# Changes to a minibinder against an XRE family regulator

A tyrosine on one of the target's strands is the landmark of this site, which also takes in a loop lysine and a hydrophobic stretch extending onto nearby helices. The target is an XRE family transcriptional regulator from Lactobacillaceae, possibly a single domain of it, and the binder is a 66-residue minibinder.

Target sequence: MESDLQKQLSALSMYERAILMFCLRAYFSSGNYTNKLPLGEMLPDVAAIFDVNPSVNVFIKLSELQMGTSADPQTSVNVFDAMTYDKGQRQLVTVLNKQADLKTLLKIVDH

Starting binder: SNYILTKKQRDKIKTKFDRVVENIKDDPDITDDDRADALKQLIQLVLGDNNIPEDELISMQKQVLQ

Predicted complex (target, then binder):
Amino acid sequence: MESDLQKQLSALSMYERAILMFCLRAYFSSGNYTNKLPLGEMLPDVAAIFDVNPSVNVFIKLSELQMGTSADPQTSVNVFDAMTYDKGQRQLVTVLNKQADLKTLLKIVDH
Amino acid sequence: SNYILTKKQRDKIKTKFDRVVENIKDDPDITDDDRADALKQLIQLVLGDNNIPEDELISMQKQVLQ
């Protein structure tokens, strides 16, 4: 039987999974593990890479994705922090939740 | 033609909007226009539609905030 995380990941489209992978790789590439992700601007770039039509629905489903923390796999937290508004970008943005076990998530999504 | 949001849609949008407002409450550079812009973008995200005409977006903002 699949874990709750694996069930959530199986429900993601190829495009939603690609967005998640892009966010995780950007996060781990940063020196501070902080990444404000502009929800409206990222979609066309990722869609072009994966040859799919862009959709704004991906961030709603991803905003509900939950997993265990690095410190306690039984504590469920959102993978993405709460959405906020970034004045400089004039866009809703999100940030990956440092409490979530993001390294394990990347290994699962990367396969 | 104006699209009427269901109660479920309005509640979902309002709940997410209230969290955005809480996250920006201490930023002195955020204006009422910025909050309105955030709500428009949130409606587009929840409905999955970037092509909503401006007059319908304004109507939906009012529906959410009433």
């Amino acid at each position: 039987m699949e874990s709750d995380l694996q069930k959530q990941l199986s429900a993601l489209s190829m495009y939603e999974r690609a967005i998640l992978m892009f966010c995780l790789r950007a996060y781990f590439s940063s020196g501070n593990y902080t990444n404000k992700l502009p929800l409206g601007e990222m979609l066309p770039d990722v869609a072009a890479i994966f040859d799919v039509n862009p959709s704004v629905n991906v961030f709603i489903k991803l905003s509900e994705l939950q997993m265990g923390t690095s410190a306690d796999p039984q504590t469920s937290v959102n993978v993405f922090d709460a959405m906020t508004y970034d004045k400089g970008q004039r866009q809703l943005v999100t940030v990956l939740n440092k409490q979530a076990d993001l390294k394990t998530l990347l290994k699962i999504v990367d396969h | 033609s104006n699209y009427i949001l269901t109660k479920k849609q309005r509640d979902k949008i309002k709940t997410k909007f209230d969290r955005v407002v809480e996250n920006i409450k201490d930023d002195p550079d955020i204006t009422d226009d910025d909050r309105a812009d955030a709500l428009k973008q949130l409606i587009q995200l929840v409905l999955g539609d970037n092509n909503i005409p401006e007059d319908e977006l304004i109507s939906m903002q009012k529906q959410v905030l009433q």

All structures and rankings here were predicted by computer, and none was measured experimentally.

At the start, binder residues I24, I30, D34, D37 and A38 surrounded the target's Y85, while V20 and L42 lay against its M83 and L92. Each variant was built from, and compared with, the best design up to that point, called the parent sequence. Changed positions always belong to the binder, and the residues they contacted belong to the target.

## L47F

L47, in helix 2, only grazed the target's N57. With phenylalanine there, the variant ranked about level with the parent sequence, which was kept. F47 found no lasting contact, so the ring probably had little bearing on the interface.

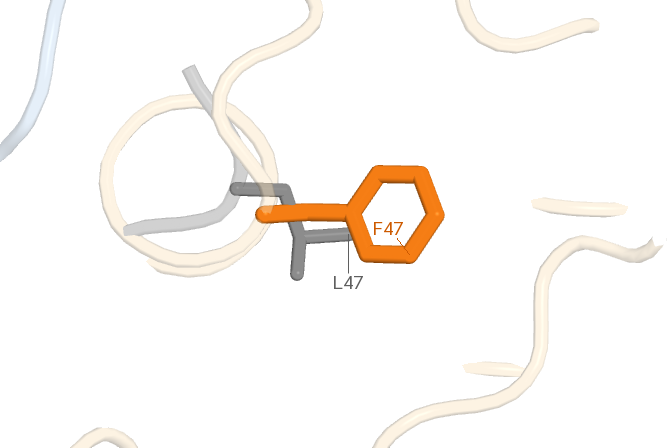
L47F, with no target residue near enough to draw; the close-ups show old side chains in gray, new ones in orange and target residues in blue. Throughout, dashed lines are the polar contacts of just the one model drawn; only those that persist from model to model count as bonds in the text.

## V46L and G48Q

V46 in helix 2 brushed N57 and I60, and G48 in the following loop brushed V56 and N57. Enlarging both gave a variant that ranked lower and was dropped. It could not be placed reliably on the target. Space beside this target helix may be limited, or the loop may need glycine's flexibility.

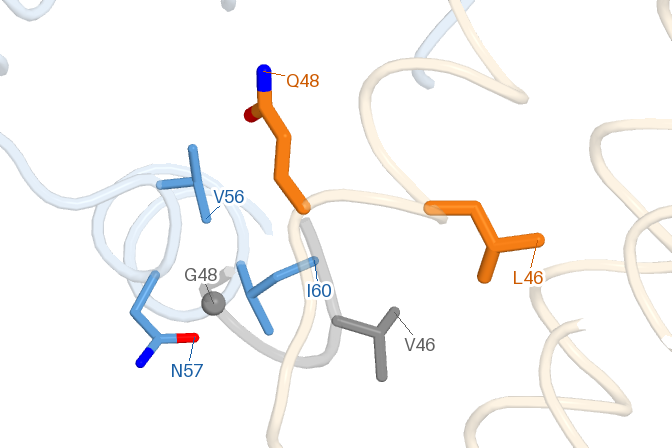
V46L and G48Q with the target's V56, N57 and I60.

## K12R and Q41Y

K12 in helix 1 made slight contact with I60. Q41 in helix 2 hydrogen-bonded to the backbone of R90 and L92 and rested against Q91 and L92. The pair of changes ranked lower, with no dependable binding geometry. Loss of the glutamine is the likelier cause, since its amide can both donate and accept hydrogen bonds along a strand edge, an arrangement tyrosine cannot copy.

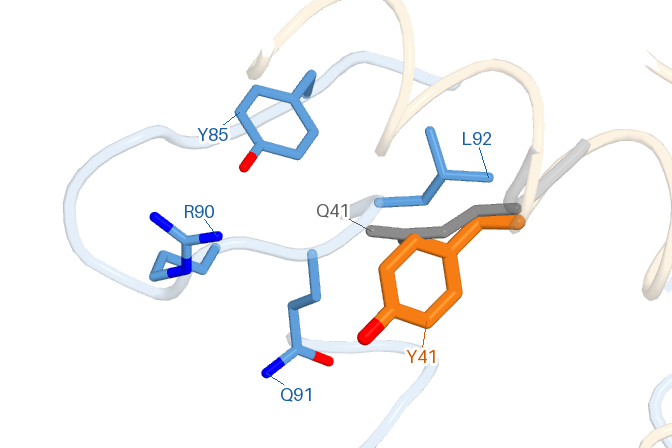
Q41Y beside the target's Y85, R90, Q91 and L92.

## D34F and L45Q

In helix 2, D34 lay against Y85 and K87 and formed a salt bridge with the lysine, while L45 contacted V56. This variant fell lower in the ranking, and its placement was uncertain. It removed a charge pair and also put a polar group against a hydrophobic surface, either of which could have been costly.

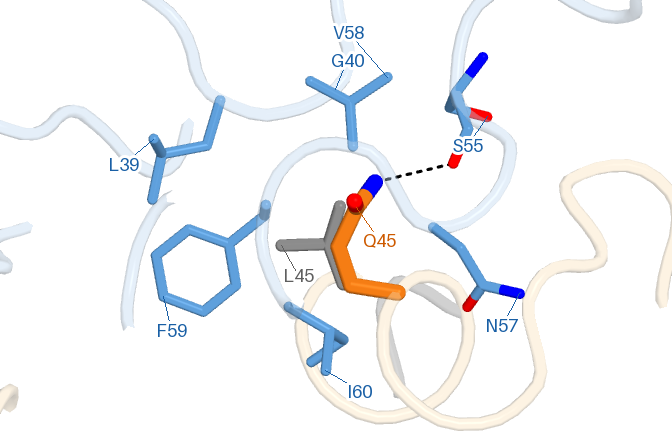
L45Q among the target's L39, G40, S55, N57, V58, F59 and I60.

## D37G and A38L

Both helix 2 residues touched Y85, and D37 also hydrogen-bonded to it. The result ranked far lower, without a trustworthy model of the complex. Glycine gives up the hydrogen bond and tends to loosen a helix, while leucine may have been too large for the space alanine occupied against the ring.

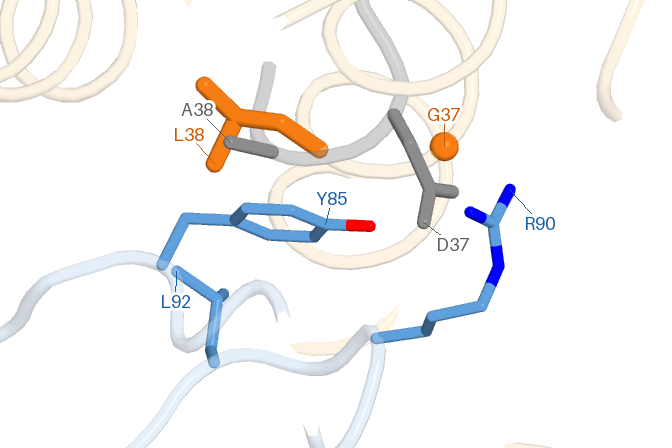
D37G and A38L near the target's Y85, R90 and L92.

## D37E and L45F

This variant altered D37, the hydrogen-bond partner of Y85, together with L45, which leaned on V56. Its rank was essentially unchanged, and the parent sequence stayed. E37 still touched Y85 but lost the hydrogen bond, while F45 spread across L39, G40, V56 and L92. The hydrophobic patch appeared to have room for a ring. A gain there may have offset a loss at Y85, or both effects may have been small.

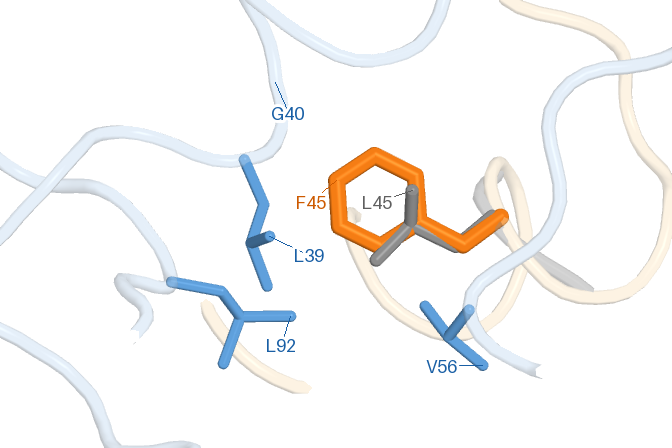
L45F against the target's L39, G40, V56 and L92.

## V46W and G48F

Aromatic residues replaced V46, which skimmed N57 and I60, and G48, which skimmed V56 and N57. The variant ranked far lower. No convincing complex emerged, as would be expected if large rings crowded the target helix or disturbed the binder's own turn.

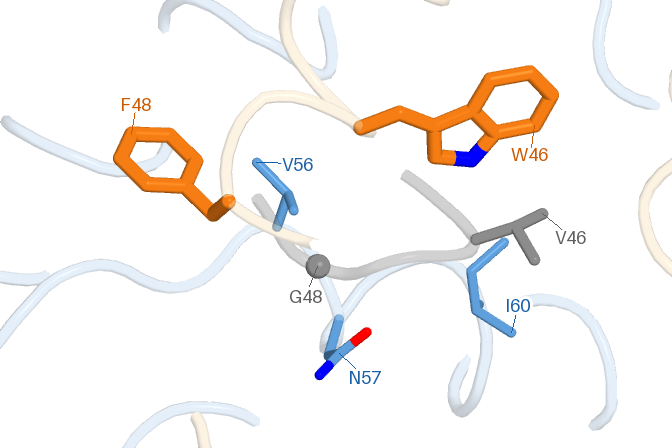
V46W and G48F with the target's V56, N57 and I60.

## D29P and L42E

The backbone of loop residue D29 hydrogen-bonded to K87, and L42 in helix 2 sat against M83 and L92. Together the changes ranked far lower and left the binder's position unresolved. Burying a carboxylate between methionine and leucine is a plausible cause, though proline could also have reshaped the loop beside K87.

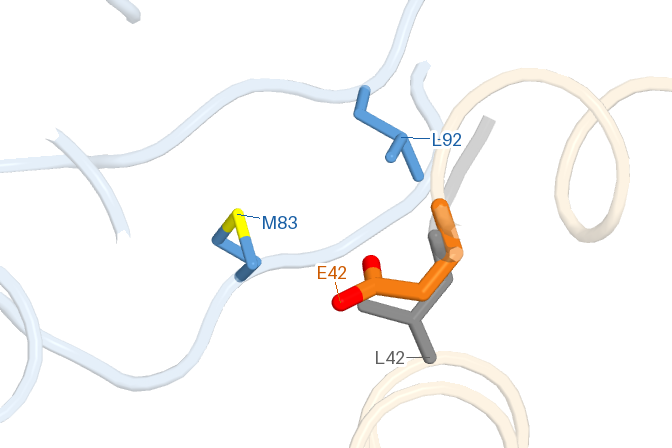
L42E next to the target's M83 and L92.

## V46F

Here V46, with its light contact to N57 and I60, was changed alone. Phenylalanine ranked lower than valine and gave no reliable docked structure. Enlarging this position was therefore enough to hurt the prediction, which suggested that a residue with little target contact can still have little room to grow.

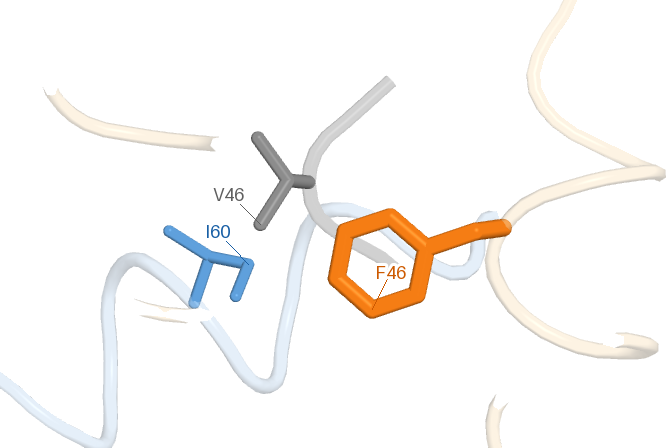
V46F near the target's I60.

## D26N and N50P

D26 and N50 both sat in loops, and neither had a persistent contact with the target. Changing them produced a far lower rank and an uncertain complex. The contacts did not explain this, although proline may have imposed an unsuitable backbone shape after helix 2.

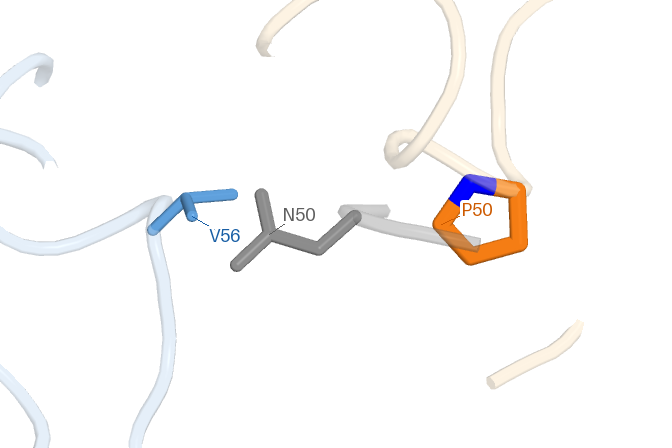
N50P with the target's V56.

## T31R and D37P

Loop residue T31 just reached K87, and D37 touched and hydrogen-bonded to Y85. The variant ranked lower, and the prediction settled on no clear arrangement. Proline may have disrupted helix 2 as well as removing the hydrogen bond, and arginine brought a positive charge close to the target's lysine.

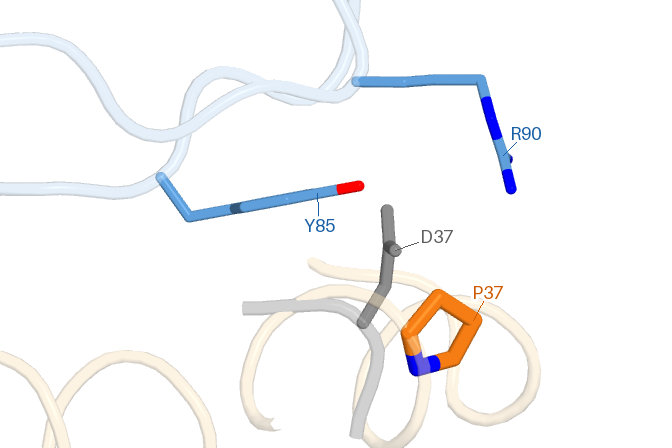
D37P beside the target's Y85 and R90.

## V20Y and A38V

V20 in helix 1 nestled against M83, T84 and L92, and A38 lay on Y85. With both enlarged, the design ranked far lower and could not be positioned with confidence. These small residues probably let the helices approach the target's strands closely. Valine is also less favorable in a helix than alanine.

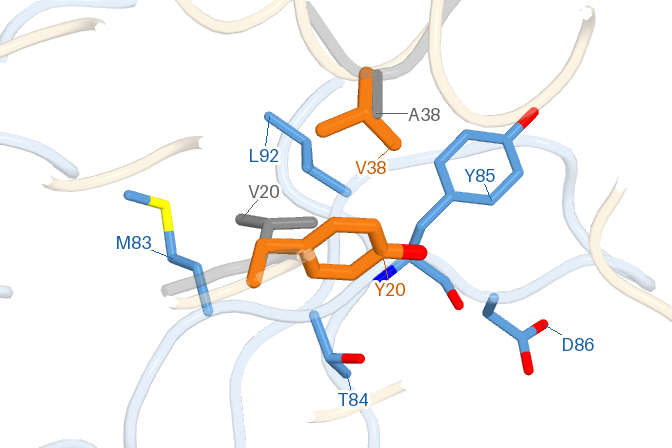
V20Y and A38V with the target's M83, T84, Y85, D86 and L92.

## K12R and L47A

K12 had a marginal contact with I60, and L47 had one with N57. The ranking hardly moved, so the parent sequence was again retained. R12 lay against I60 and formed a salt bridge with E64, while A47 made no steady contact. Elsewhere, binder K16 gained a hydrogen bond to S63 and contact with M83, and V46 settled onto I60. The extra contacts brought no net benefit, but tolerance of arginine here pointed further toward Q41Y as the earlier problem.

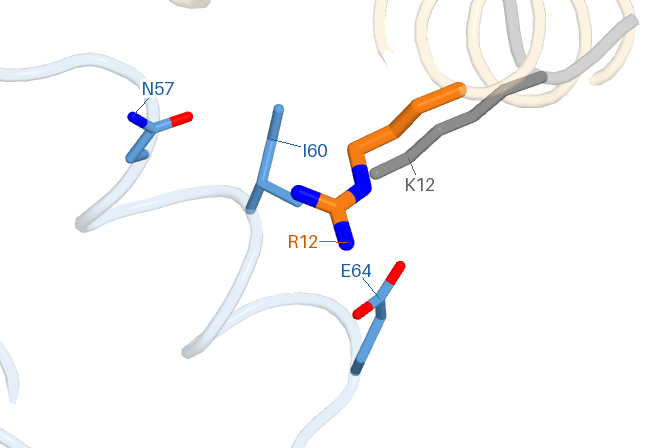
K12R with the target's N57, I60 and E64.

## K12D

K12, at the fringe of I60, was replaced by a short acidic residue. This variant ranked higher and became the parent sequence. D12 itself only brushed N57, but K16, a turn further along, now contacted V56 and hydrogen-bonded to N57. The benefit may have been indirect, with the shorter side chain letting helix 1 sit differently against the target.

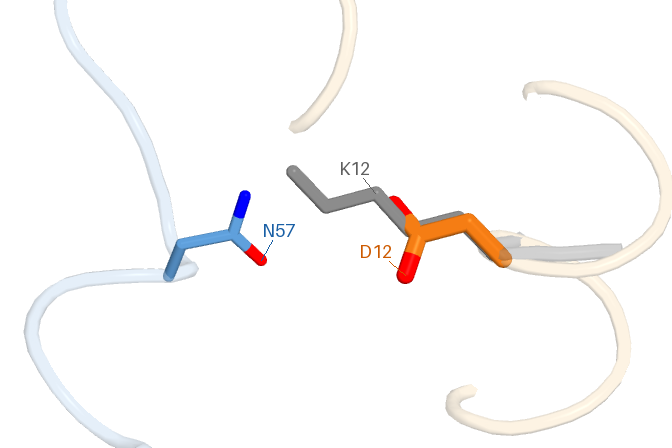
K12D near the target's N57.

## T15E and K16S

In helix 1 of the new parent sequence, T15 had no regular target contact, while K16 touched V56 and hydrogen-bonded to N57. The double change ranked higher and was carried forward.

E15 lay against I60, and S16 kept a hydrogen bond to N57. Elsewhere in the binder, D12 gained a hydrogen bond to N57, R19 met I60 and L42 met V56, though I30 lost contact with Y85. A small residue at 16 may have allowed a closer approach, with the carbon chain of E15 covering the isoleucine, but neither change was tested alone.

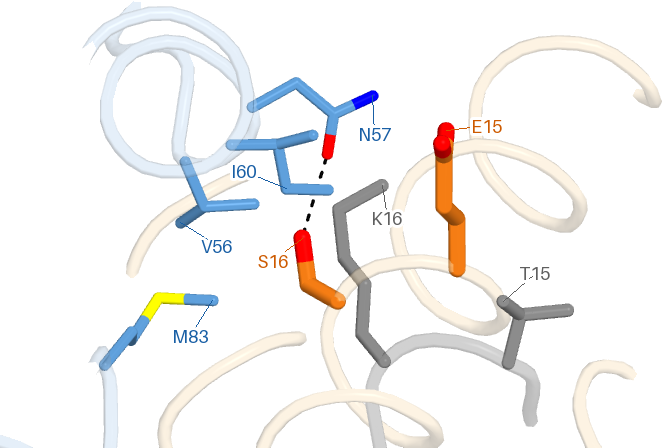
T15E and K16S with the target's V56, N57, I60 and M83.

## D29Q and L45E

By this stage D29 only grazed K87, and L45 rested on L39 and V56. The variant ranked lower and was set aside. Q29 made a backbone hydrogen bond to K87 and binder D37 gained a salt bridge with R90, but E45 touched only G40. Losing hydrophobic cover of L39 and V56 probably outweighed the polar gains, in keeping with the earlier results for glutamine and phenylalanine at 45.

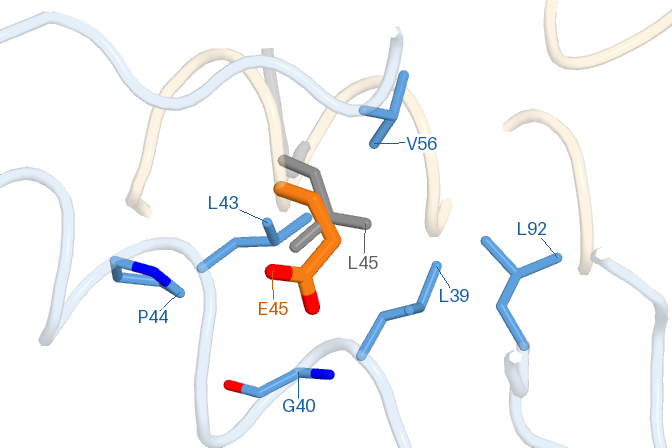
L45E among the target's L39, G40, L43, P44, V56 and L92.

## K8E and D18E

Neither K8 nor D18, both in helix 1, had a sustained contact with the target. The variant carrying glutamate at both ranked higher and took over as the parent sequence. The new residues also stayed clear of the target. However, binder D12 traded its earlier hydrogen bond to N57 for bonds to the backbone of V56 and N57, and came to rest against V56. Altered charge or helix stability may have repositioned it, though the contacts did not show how.

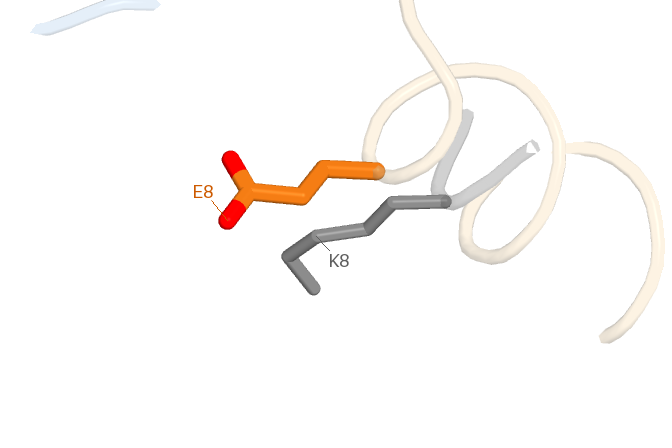
K8E, with no target residue close enough to be shown.

## E15F

E15 lay against I60, and phenylalanine was substituted for it. On its own, this change ranked far lower. F15 still touched I60, but D12 lost its backbone hydrogen bonds to V56 and N57 and its packing against V56. The rigid ring may have displaced helix 1, so an apparently good hydrophobic match came at the expense of a nearby polar anchor.

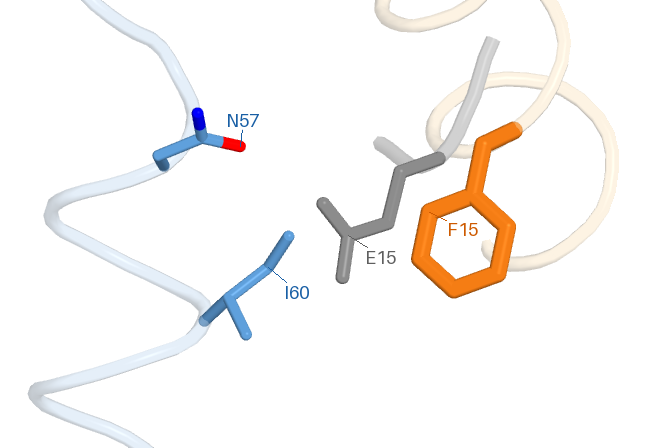
E15F with the target's N57 and I60.

## D34E and D37E

D34 contacted Y85 and formed a salt bridge with K87, while D37 touched and hydrogen-bonded to Y85. Lengthening each by one carbon sent the variant far lower in the ranking, and the parent sequence stood.

E34 preserved the aspartate's contacts, whereas E37 touched Y85 without the hydrogen bond. Binder N23 gained contact with A82 and D29 with K87, but D12 lost its hold on V56 and the backbone of N57. The longer side chains may have shifted the whole binder. Since D37E had been tolerated alongside L45F in an earlier background, it could not be assigned the loss alone.

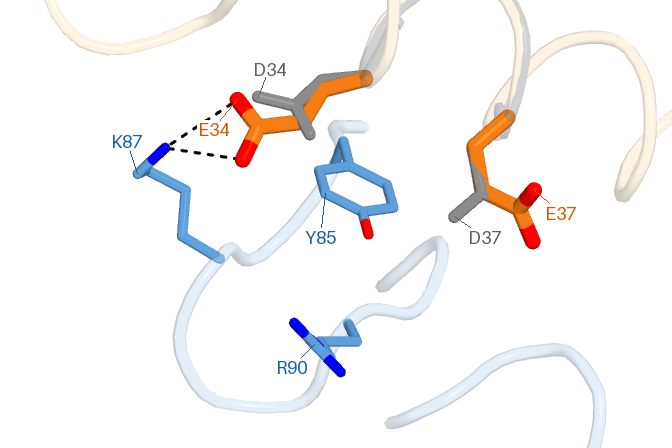
D34E and D37E beside the target's Y85, K87 and R90.

## The final design

The best design carried K8E, K12D, T15E, K16S and D18E, all in helix 1. It ranked far higher than the start, and its interface was predicted with confidence. In this model S16 rested against V56, and I30 was back in contact with Y85.

Final binder: SNYILTKEQRDDIKESFERVVENIKDDPDITDDDRADALKQLIQLVLGDNNIPEDELISMQKQVLQ

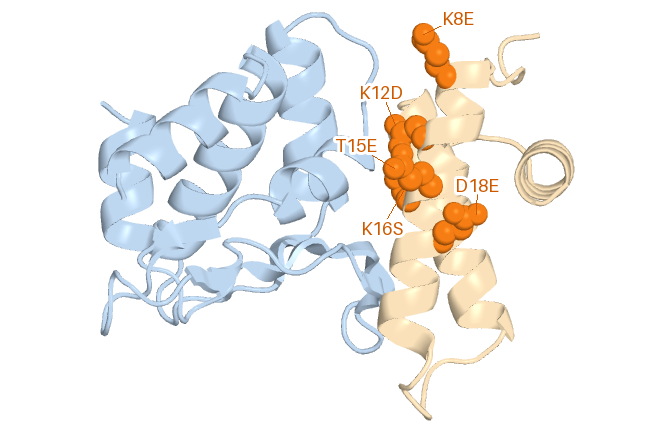
The whole final complex, with the target in pale blue, the binder in pale orange and side chains that differ from the start as orange spheres.

## What the predictions favored

Around the target's Y85 and K87, the predictions favored short acids at binder positions 34 and 37, a small A38, and I30 alongside. Hydrophobic V20, L42 and L45 covered the surface running from M83 and L92 to V56, L39 and L43, and position 45 also accepted phenylalanine. Amides at N23 and Q41 hydrogen-bonded to the target backbone at M83 and at R90 and L92. Much of this evidence came from paired changes, so individual preferences remained inferences.

Near V56, N57 and I60, the favored arrangement was an aspartate at 12 reaching the target backbone, a small S16, and flexible E15 and R19 lying against the isoleucine. Glutamates at 8 and 18 helped as a pair without touching the target.

The clearest things to avoid were phenylalanine at 15 or 46, each unfavorable alone. The predictions also went against variants with polar residues at 42 or 45, added bulk at 20, 38, 41 or 48, proline at 29, 37 or 50, or both acids beside Y85 lengthened. Extra contacts alone did not secure a higher rank, and the best model combined short polar anchors with a close hydrophobic fit.